Target, a thioesterase from Gammaproteobacteria: MVDLIALQALYDAEISLVEPMQLKVVSFVDDSLTVRAPLECNKNHHGTAFGGSLYCGLLLAGWGHVHLLLEEAGLKADIVVSKAEIKYRLPVAQDFEAYTVAPKAEFKQRFLEGVGKKGRGKLELTSRVDVDGKQAAALKVQFTVY

Starting design, a 64-residue minibinder: NNGEGDSEEVKELKKLLRKMMEEYAKKNGISVDKLKFQLQIDDVDDLDEEEVKKDIEILKKLMQ

Modelled complex:
């Protein structure tokens, strides 16, 4: 059973940018974590979402997802980003949600086995922000866990 | 690891694993390196017999 209130508290306590972004955990359903941020405190001069805020939201969705996988498995480890690739496709002129794409079960299981047996693991997650059903931004992040 | 005298059976299993990885990666539009990342494989030559067999079974499930 996943505790989203605890994840929000962890974000608030450990990630300094969460508060000024007003980043909120929304849901963890079907192995997909969704976080949300309002446009108002995350916009640029042009009235759309600042690319840095989109990146941070997308990254924290992935980071939070890895954290939840470790918590569910009863594992403690540090989560480090080793590589990230973002694509910006559409402007975001609204409050936005970033959600992770569910990883393949086989890759997730190998990741958790690596962390549990060898004290390390690697997992790539994709997270997305959509506008009107279209991909506005997407992030692929390679996480290394120690 | 490589050069340490894998049995002929293990050599054939590693050859099969490499072929399956290439087939999966091609069909799914990813690089073999990204597949290795997801399978926690640094180098196929460094896998022992148990690890090679396990990875073959995982790829069989992924390719269904």
């Amino acid at each position: 059973m996943v505790d989203l209130i605890a994840l929000q508290a962890l974000y608030d306590a450990e990630i300094s940018l969460v508060e000024p972004m007003q980043l909120k955990v929304v849901s963890f359903v079907d192995d997909s974590l969704t976080v949300r941020a309002p446009l108002e405190c995350n916009k640029n001069h042009h009235g759309t979402a600042f690319g840095g805020s989109l990146y941070c939201g997308l990254l924290l969705a992935g980071w939070g997802h890895v954290h939840l996988l470790l918590e569910e498995a009863g594992l403690k480890a540090d989560i480090v980003v080793s590589k990230a690739e973002i694509k910006y496709r559409l402007p975001v002129a609204q409050d936005f949600e970033a959600y992770t794409v569910a990883p393949k079960a086989e890759f997730k299981q190998r990741f958790l086995e690596g962390v549990g047996k060898k004290g390390r693991g690697k997992l790539e997650l994709t997270s997305r922000v959509d506008v009107d059903g279209k991909q506005a931004a997407a992030l692929k992040v390679q996480f290394t866990v120690y | 690891n490589n050069g340490e005298g894998d049995s002929e059976e293990v050599k054939e299993l590693k050859k099969l694993l490499r072929k399956m990885m290439e087939e999966y990666a091609k069909k799914n539009g990813i690089s073999v390196d990204k597949l290795k990342f997801q399978l926690q494989i640094d180098d196929v030559d460094d896998l022992d017999e148990e690890e090679v067999k396990k990875d073959i079974e995982i790829l069989k499930k992924l390719m269904q």

The site combined a target helix, carrying Glu106, Phe107, Arg110, Phe111, Glu113, Lys117 and Lys118, with Arg120 in the following loop and strand residues including Lys122, Leu123, Glu124 and Gln142. The binder met it with its second and third helices and the loop between them. All structures and binding effects described here were predicted by computation, not measured in a laboratory. Each trial was made on, and compared with, the best design so far, called the reference.

Trial 1, L62P, was predicted to impair binding severely. Leu62, in the binder's third helix, had rested against the target's Glu106 and Phe107, and the variant could not be placed reliably. Proline probably both removed that hydrophobic cover and disturbed the helix.

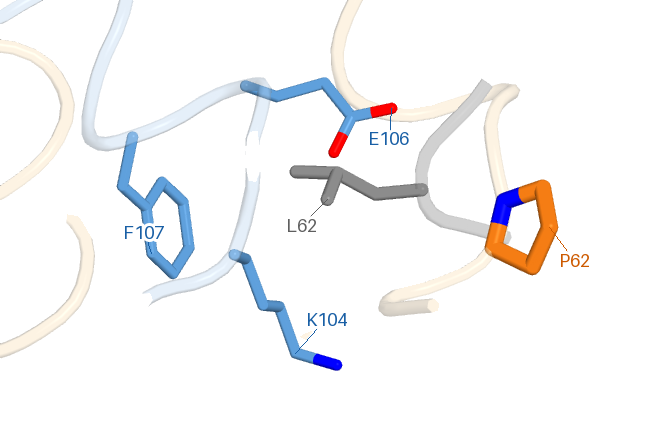
L62P laid onto the earlier pose near target Lys104, Glu106 and Phe107, with the old side chain gray, the new one orange and target residues blue. Only one of the repeated predictions is pictured each time, with dashes for its possible hydrogen bonds; only those that persist from model to model count as bonds in the text.

In trial 2, F37V/Q38R/K54E, the modelled interaction got much weaker, with no dependable binding position. The binder's Phe37 had lain across target Lys122, Leu123, Glu124 and Gln142, while its Gln38 had touched Phe107 and Glu124. Binder Lys54 had formed a salt bridge with target Glu113. Valine offered less surface than the ring and Glu54 could have repelled Glu113, but the swaps could not be judged separately.

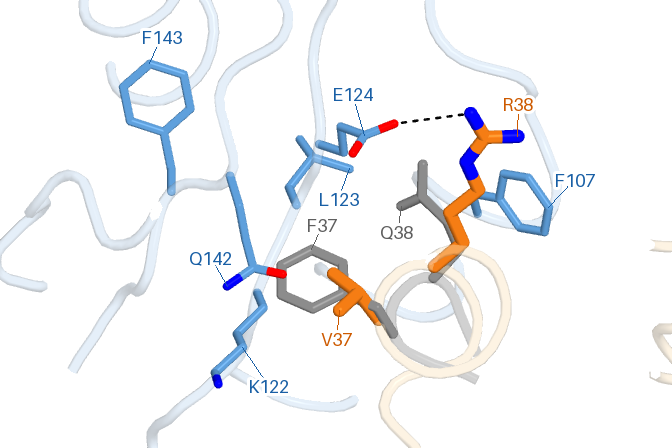
F37V and Q38R with target Phe107, Lys122, Leu123, Glu124 and Gln142.

Trial 3, L39E, was predicted to be highly damaging. Leu39, in the binder's second helix, had packed against target Phe107, its backbone hydrogen-bonded to Arg110. No clear bound arrangement remained, probably because a carboxylate is costly to bury against an aromatic ring.

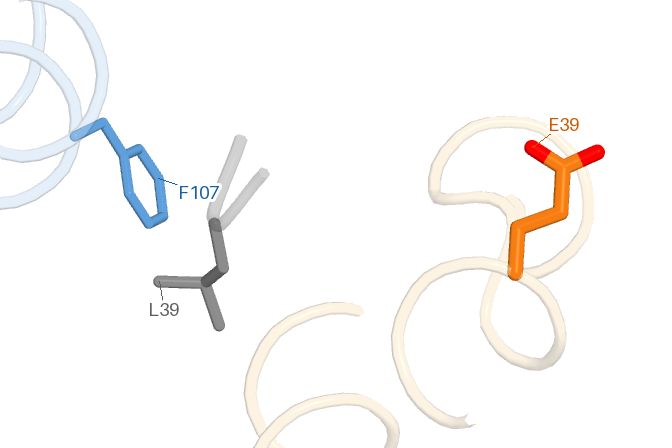
L39E laid onto the earlier pose beside target Phe107.

With Q38D in trial 4, the modelled interface improved greatly, and the variant became the reference. Asp38 stayed against target Phe107 but gave up the glutamine's contact with Glu124, including a hydrogen bond to its backbone. Binder Lys34 now paired with Glu124 and no longer sat near the like-charged target Lys140. Binder Gln40 gained contact with target Phe111, while it and Asp42 lost some contact with target Lys122. The shorter side chain may have let the binder settle more comfortably, though the contacts did not fully explain the gain.

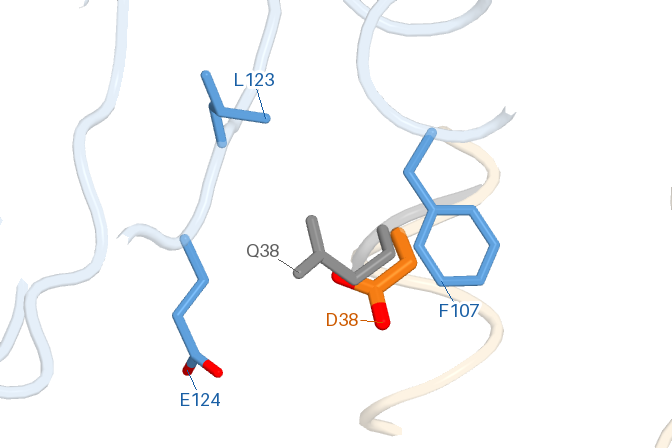
Q38D with target Phe107, Leu123 and Glu124.

Trial 5, K34R/F37E/I58Q, was predicted to diminish binding sharply, and left the binder's placement uncertain. Arg34 preserved the charge that had paired with target Glu124. The other swaps made two hydrophobic binder residues polar: Phe37 on the target's strands, and Ile58 against its Glu106 and Arg110. Lost packing was a plausible cause, though no swap was isolated.

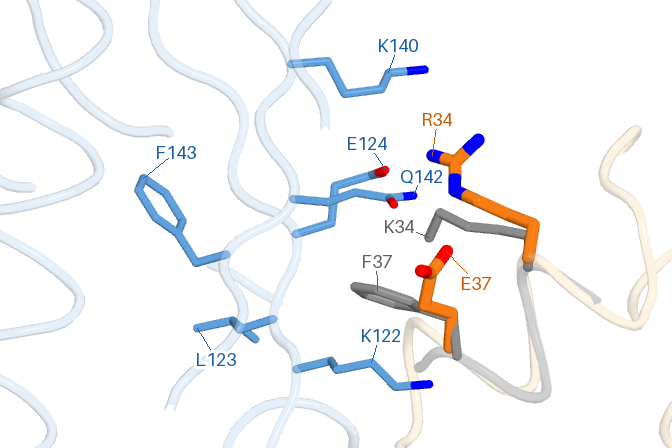
F37E and K34R laid onto the earlier pose near target Lys122, Leu123, Glu124, Lys140 and Gln142.

The swaps of trial 6, F37M/D42A, made the modelled interaction far weaker. Binder Met37 still reached target Lys122 and Gln142 but missed Leu123 and Glu124, suggesting that a flexible chain covered less than a flat ring. In the binder's loop, Ala42 gave up the salt bridge to target Arg120. Either loss could have mattered.

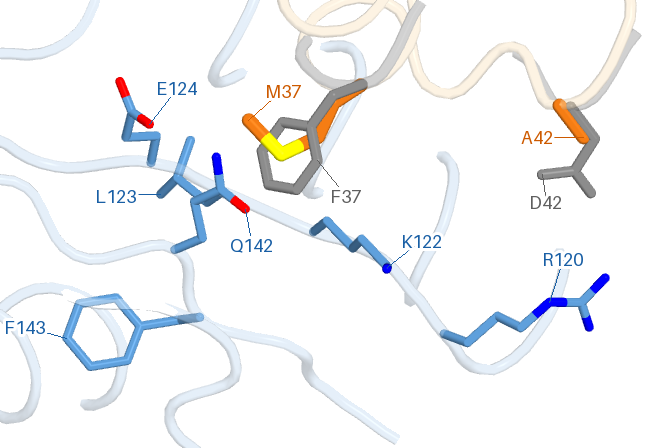
F37M and D42A with target Arg120, Lys122, Leu123, Glu124 and Gln142.

Trial 7, E12A, was predicted to be tolerated, without a gain, so the reference stood. This position in the binder's first helix had no lasting contact with the target before or after.

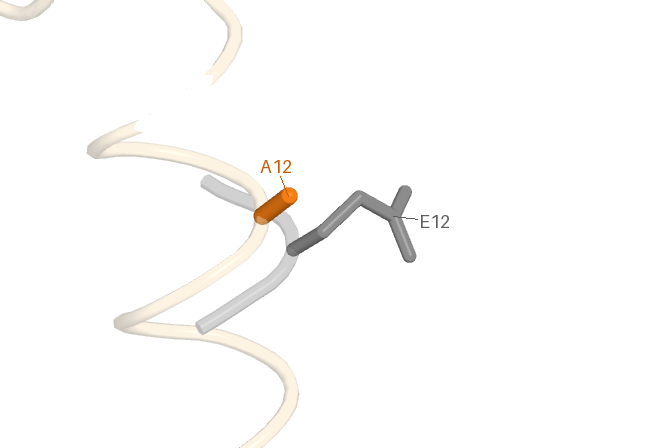
E12A, with no target residue close enough to draw.

In trial 8, E22A left predicted binding about the same and was not kept. This first-helix position also stayed clear of the target. Elsewhere, binder Asp42 regained a salt bridge to target Lys122 and binder Ile58 slipped off target Glu106, with no evident net effect.

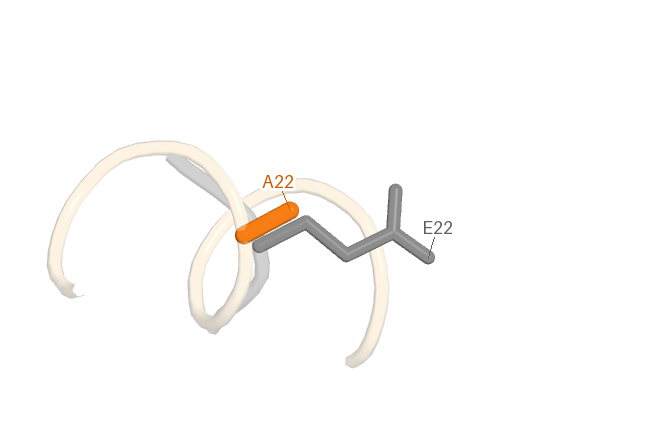
E22A, with no target residue in drawing range.

Trial 9, K27R/E51D, was predicted to boost binding and supplied the new reference. Binder position 27 made no persistent contact with either residue. In the third helix, Glu51 had only grazed target Lys118, whereas the shorter Asp51 formed a salt bridge with Arg110, which binder Lys54 now also leaned on. The better-placed charge was the likelier explanation, although neither swap was tried alone.

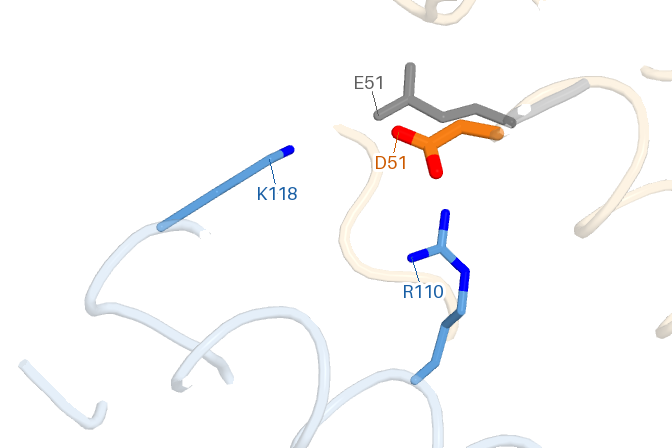
E51D with target Arg110 and Lys118.

In trial 10, R27K/F37L/D51E, the modelled interface deteriorated. Two swaps undid the previous trial, and binder Glu51 turned from target Arg110 back to Lys118. Binder Leu37 kept target Lys122, Leu123 and Gln142 but fell short of Glu124. The decline could have reflected the reversal, the smaller side chain, or both.

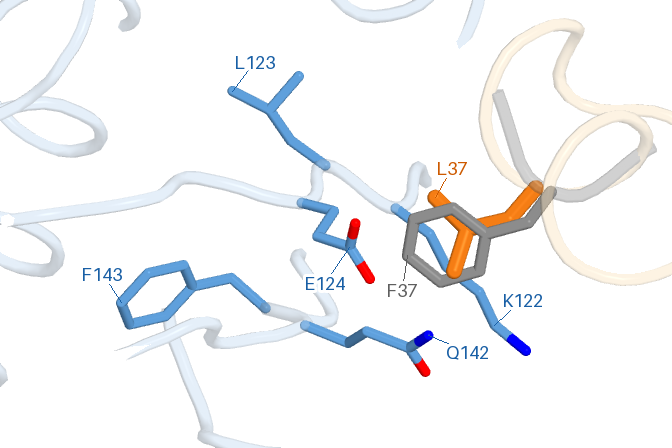
F37L with target Lys122, Leu123, Glu124 and Gln142.

Trial 11, Q40N/E50D/D55W, was predicted to impair binding heavily, and no reliable complex emerged. Binder Gln40 had touched target Arg110 and Phe111 and hydrogen-bonded to the Lys122 backbone. Binder Glu50 and Asp55 had formed salt bridges with target Lys117 and Arg110, respectively. Two swaps merely shortened a side chain, so bulky, uncharged Trp55 was the chief suspect, though an unproven one.

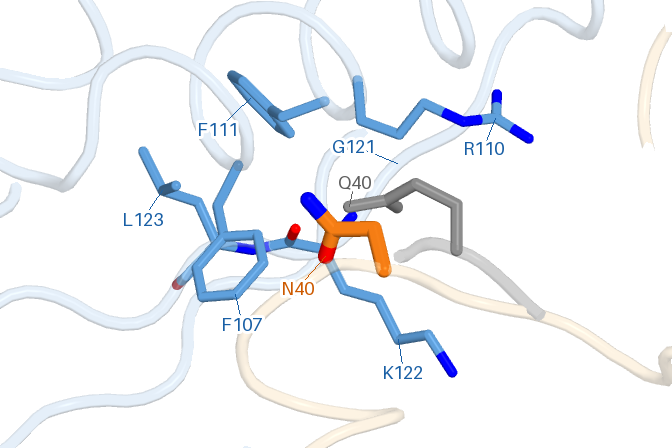
Q40N laid onto the earlier pose near target Arg110, Phe111 and Lys122.

E8P, in trial 12, left the modelled interaction essentially unchanged and was not adopted. Position 8 lay off the interface near the start of the binder's first helix, where proline is usually easier to accommodate. Binder Ile58 lost contact with target Arg110, and binder Lys61 its salt bridge with Glu106, at no apparent cost.

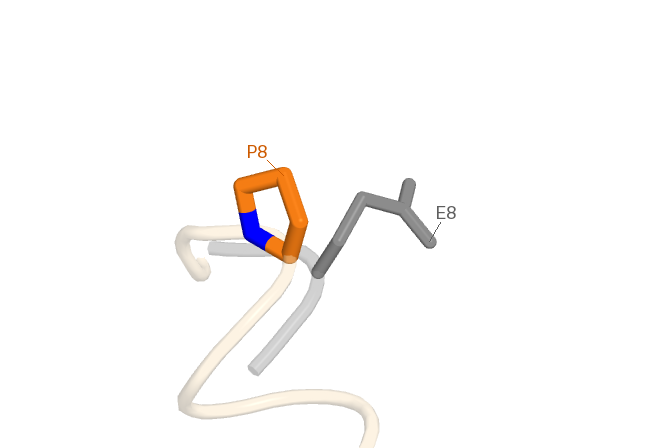
E8P, with no target residue near enough to show.

Trial 13, E22A/Q40N/D43K, was predicted to be roughly neutral, and the reference stayed. Binder positions 22 and 43 remained free of the target. Asn40 kept the hydrogen bond to the target's Lys122 backbone and lay against that residue instead of Arg110 and Phe111, while binder Lys54 stopped packing against Arg110. The shorter amide seemed adequate, making it a less likely culprit in trial 11.

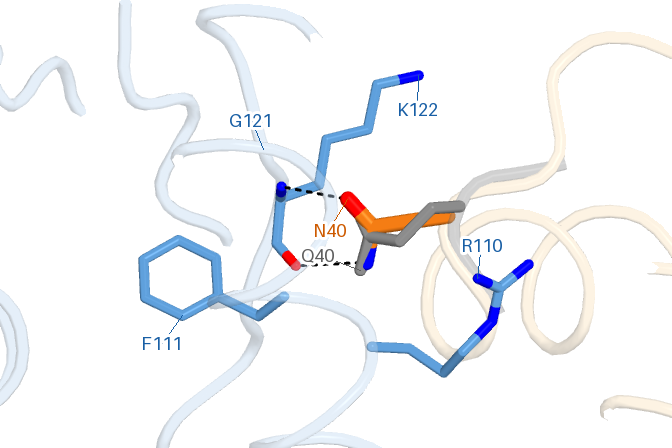
Q40N with target Arg110, Phe111, Gly121 and Lys122.

In trial 14, G5N made no appreciable difference to predicted binding and was set aside. Neither residue in this N-terminal binder loop engaged the target consistently.

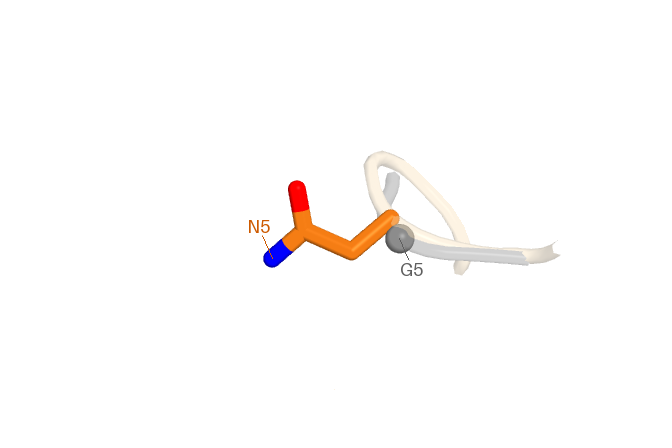
G5N, with no target residue close enough to appear.

Trial 15 applied L39E to the current reference, and the modelled interface deteriorated drastically. With the binder's leucine gone from beside target Phe107, the binding position was again unresolved. The intervening gains evidently could not offset a charge at this hydrophobic contact.

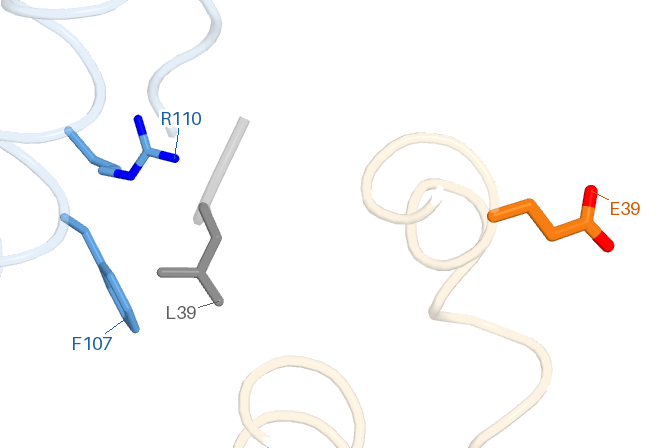
L39E laid onto the earlier pose beside target Phe107 and Arg110.

Trial 16, F37D/D38I/L62H, was predicted to be very damaging and gave no trustworthy placement. It replaced the binder's ring on the target strands with a small acid, reversed the polarity of binder position 38 beside target Phe107, and put polar histidine where binder Leu62 had covered Glu106 and Phe107. Their separate costs were unknown.

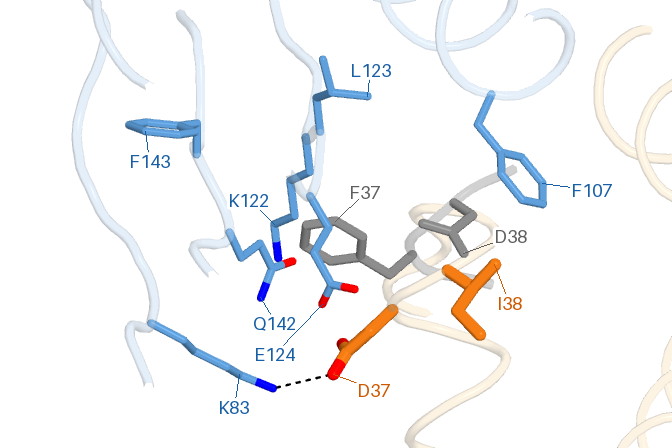
F37D and D38I with target Phe107, Lys122, Leu123, Glu124 and Gln142.

Trial 17, G5N/L35V/Q40N, was predicted to improve binding and became the reference. Binder Asn5 stayed off the target, and Val35 dropped the leucine's contact with target Phe107. Binder Asn40 kept its hydrogen bond to the target's Lys122 backbone and touched Arg110 and Lys122, but not Phe111. Binder Lys54 again stopped packing against Arg110. G5N alone and Q40N in trial 13 had brought no gain, which pointed to L35V or the combination, but the contacts offered no clear reason.

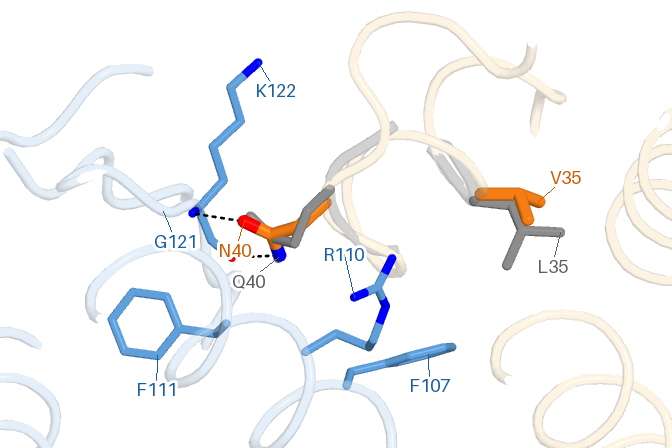
Q40N and L35V with target Phe107, Arg110, Phe111 and Lys122.

In trial 18, F37L/L39V/D51F, the modelled interaction got much weaker, and the binder found no convincing position. The swaps shrank binder Phe37 on the target's strands and binder Leu39 against its Phe107. They also removed the charge of binder Asp51, which had paired with target Arg110 and Lys117. Any of these losses could have contributed.

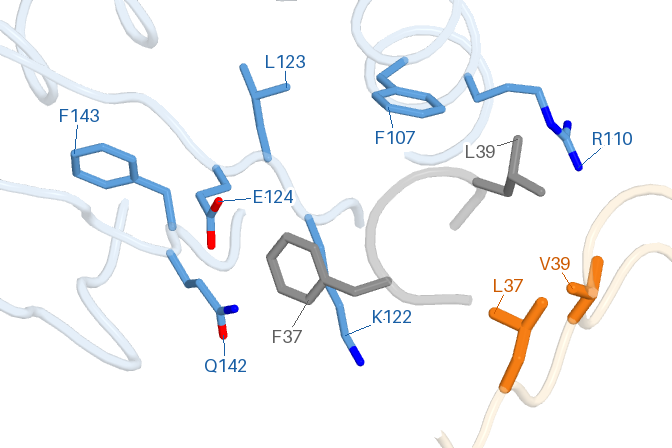
F37L and L39V laid onto the earlier pose near target Phe107, Arg110, Lys122, Leu123, Glu124 and Gln142.

The best design overall came from trial 17 and carried G5N/K27R/L35V/Q38D/Q40N/E51D. It was predicted to bind far better than the start, with a confidently modelled interface.

Final design: NNGENDSEEVKELKKLLRKMMEEYAKRNGISVDKVKFDLNIDDVDDLDEEDVKKDIEILKKLMQ

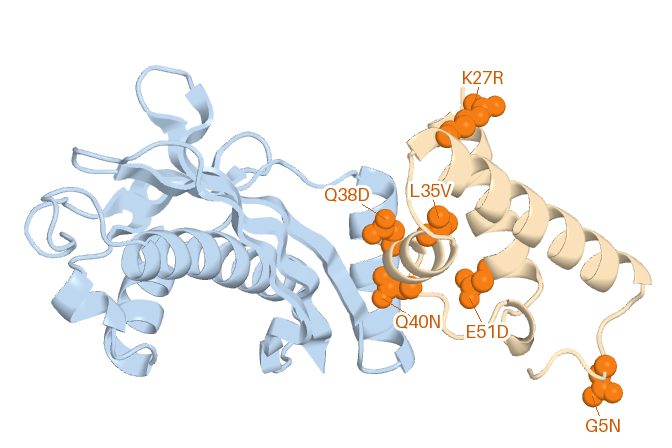
The final complex, with the target pale blue, the binder pale orange and side chains differing from the start as orange spheres.

Overall, the predictions favored hydrophobic cover for the target's Phe107, especially from binder Leu39 and Leu62, with Tyr24 also on that ring and Ile58 against target Glu106 and Arg110. They favored phenylalanine at binder position 37, spanning target Lys122, Leu123, Glu124 and Gln142. Every variant replacing it was predicted to bind worse, although all carried other swaps. Short side chains suited the nearby binder positions: aspartate at 38 most clearly and, less certainly, valine at 35. At 40, either amide could hydrogen-bond to the target's Lys122 backbone.

Around this core, the favored design matched charges. Binder Asp51 and Asp55 met target Arg110, Asp51 also reached Lys117, and Asp42 met Arg120. Binder Lys34, Lys54 and Lys61 paired with target Glu124, Glu113 and Glu106, respectively. The predictions argued most directly against glutamate at binder position 39 and proline at 62 and, from combined swaps, against shrinking Phe37 or removing the acids facing Arg110 and Arg120. Single swaps away from the interface changed little.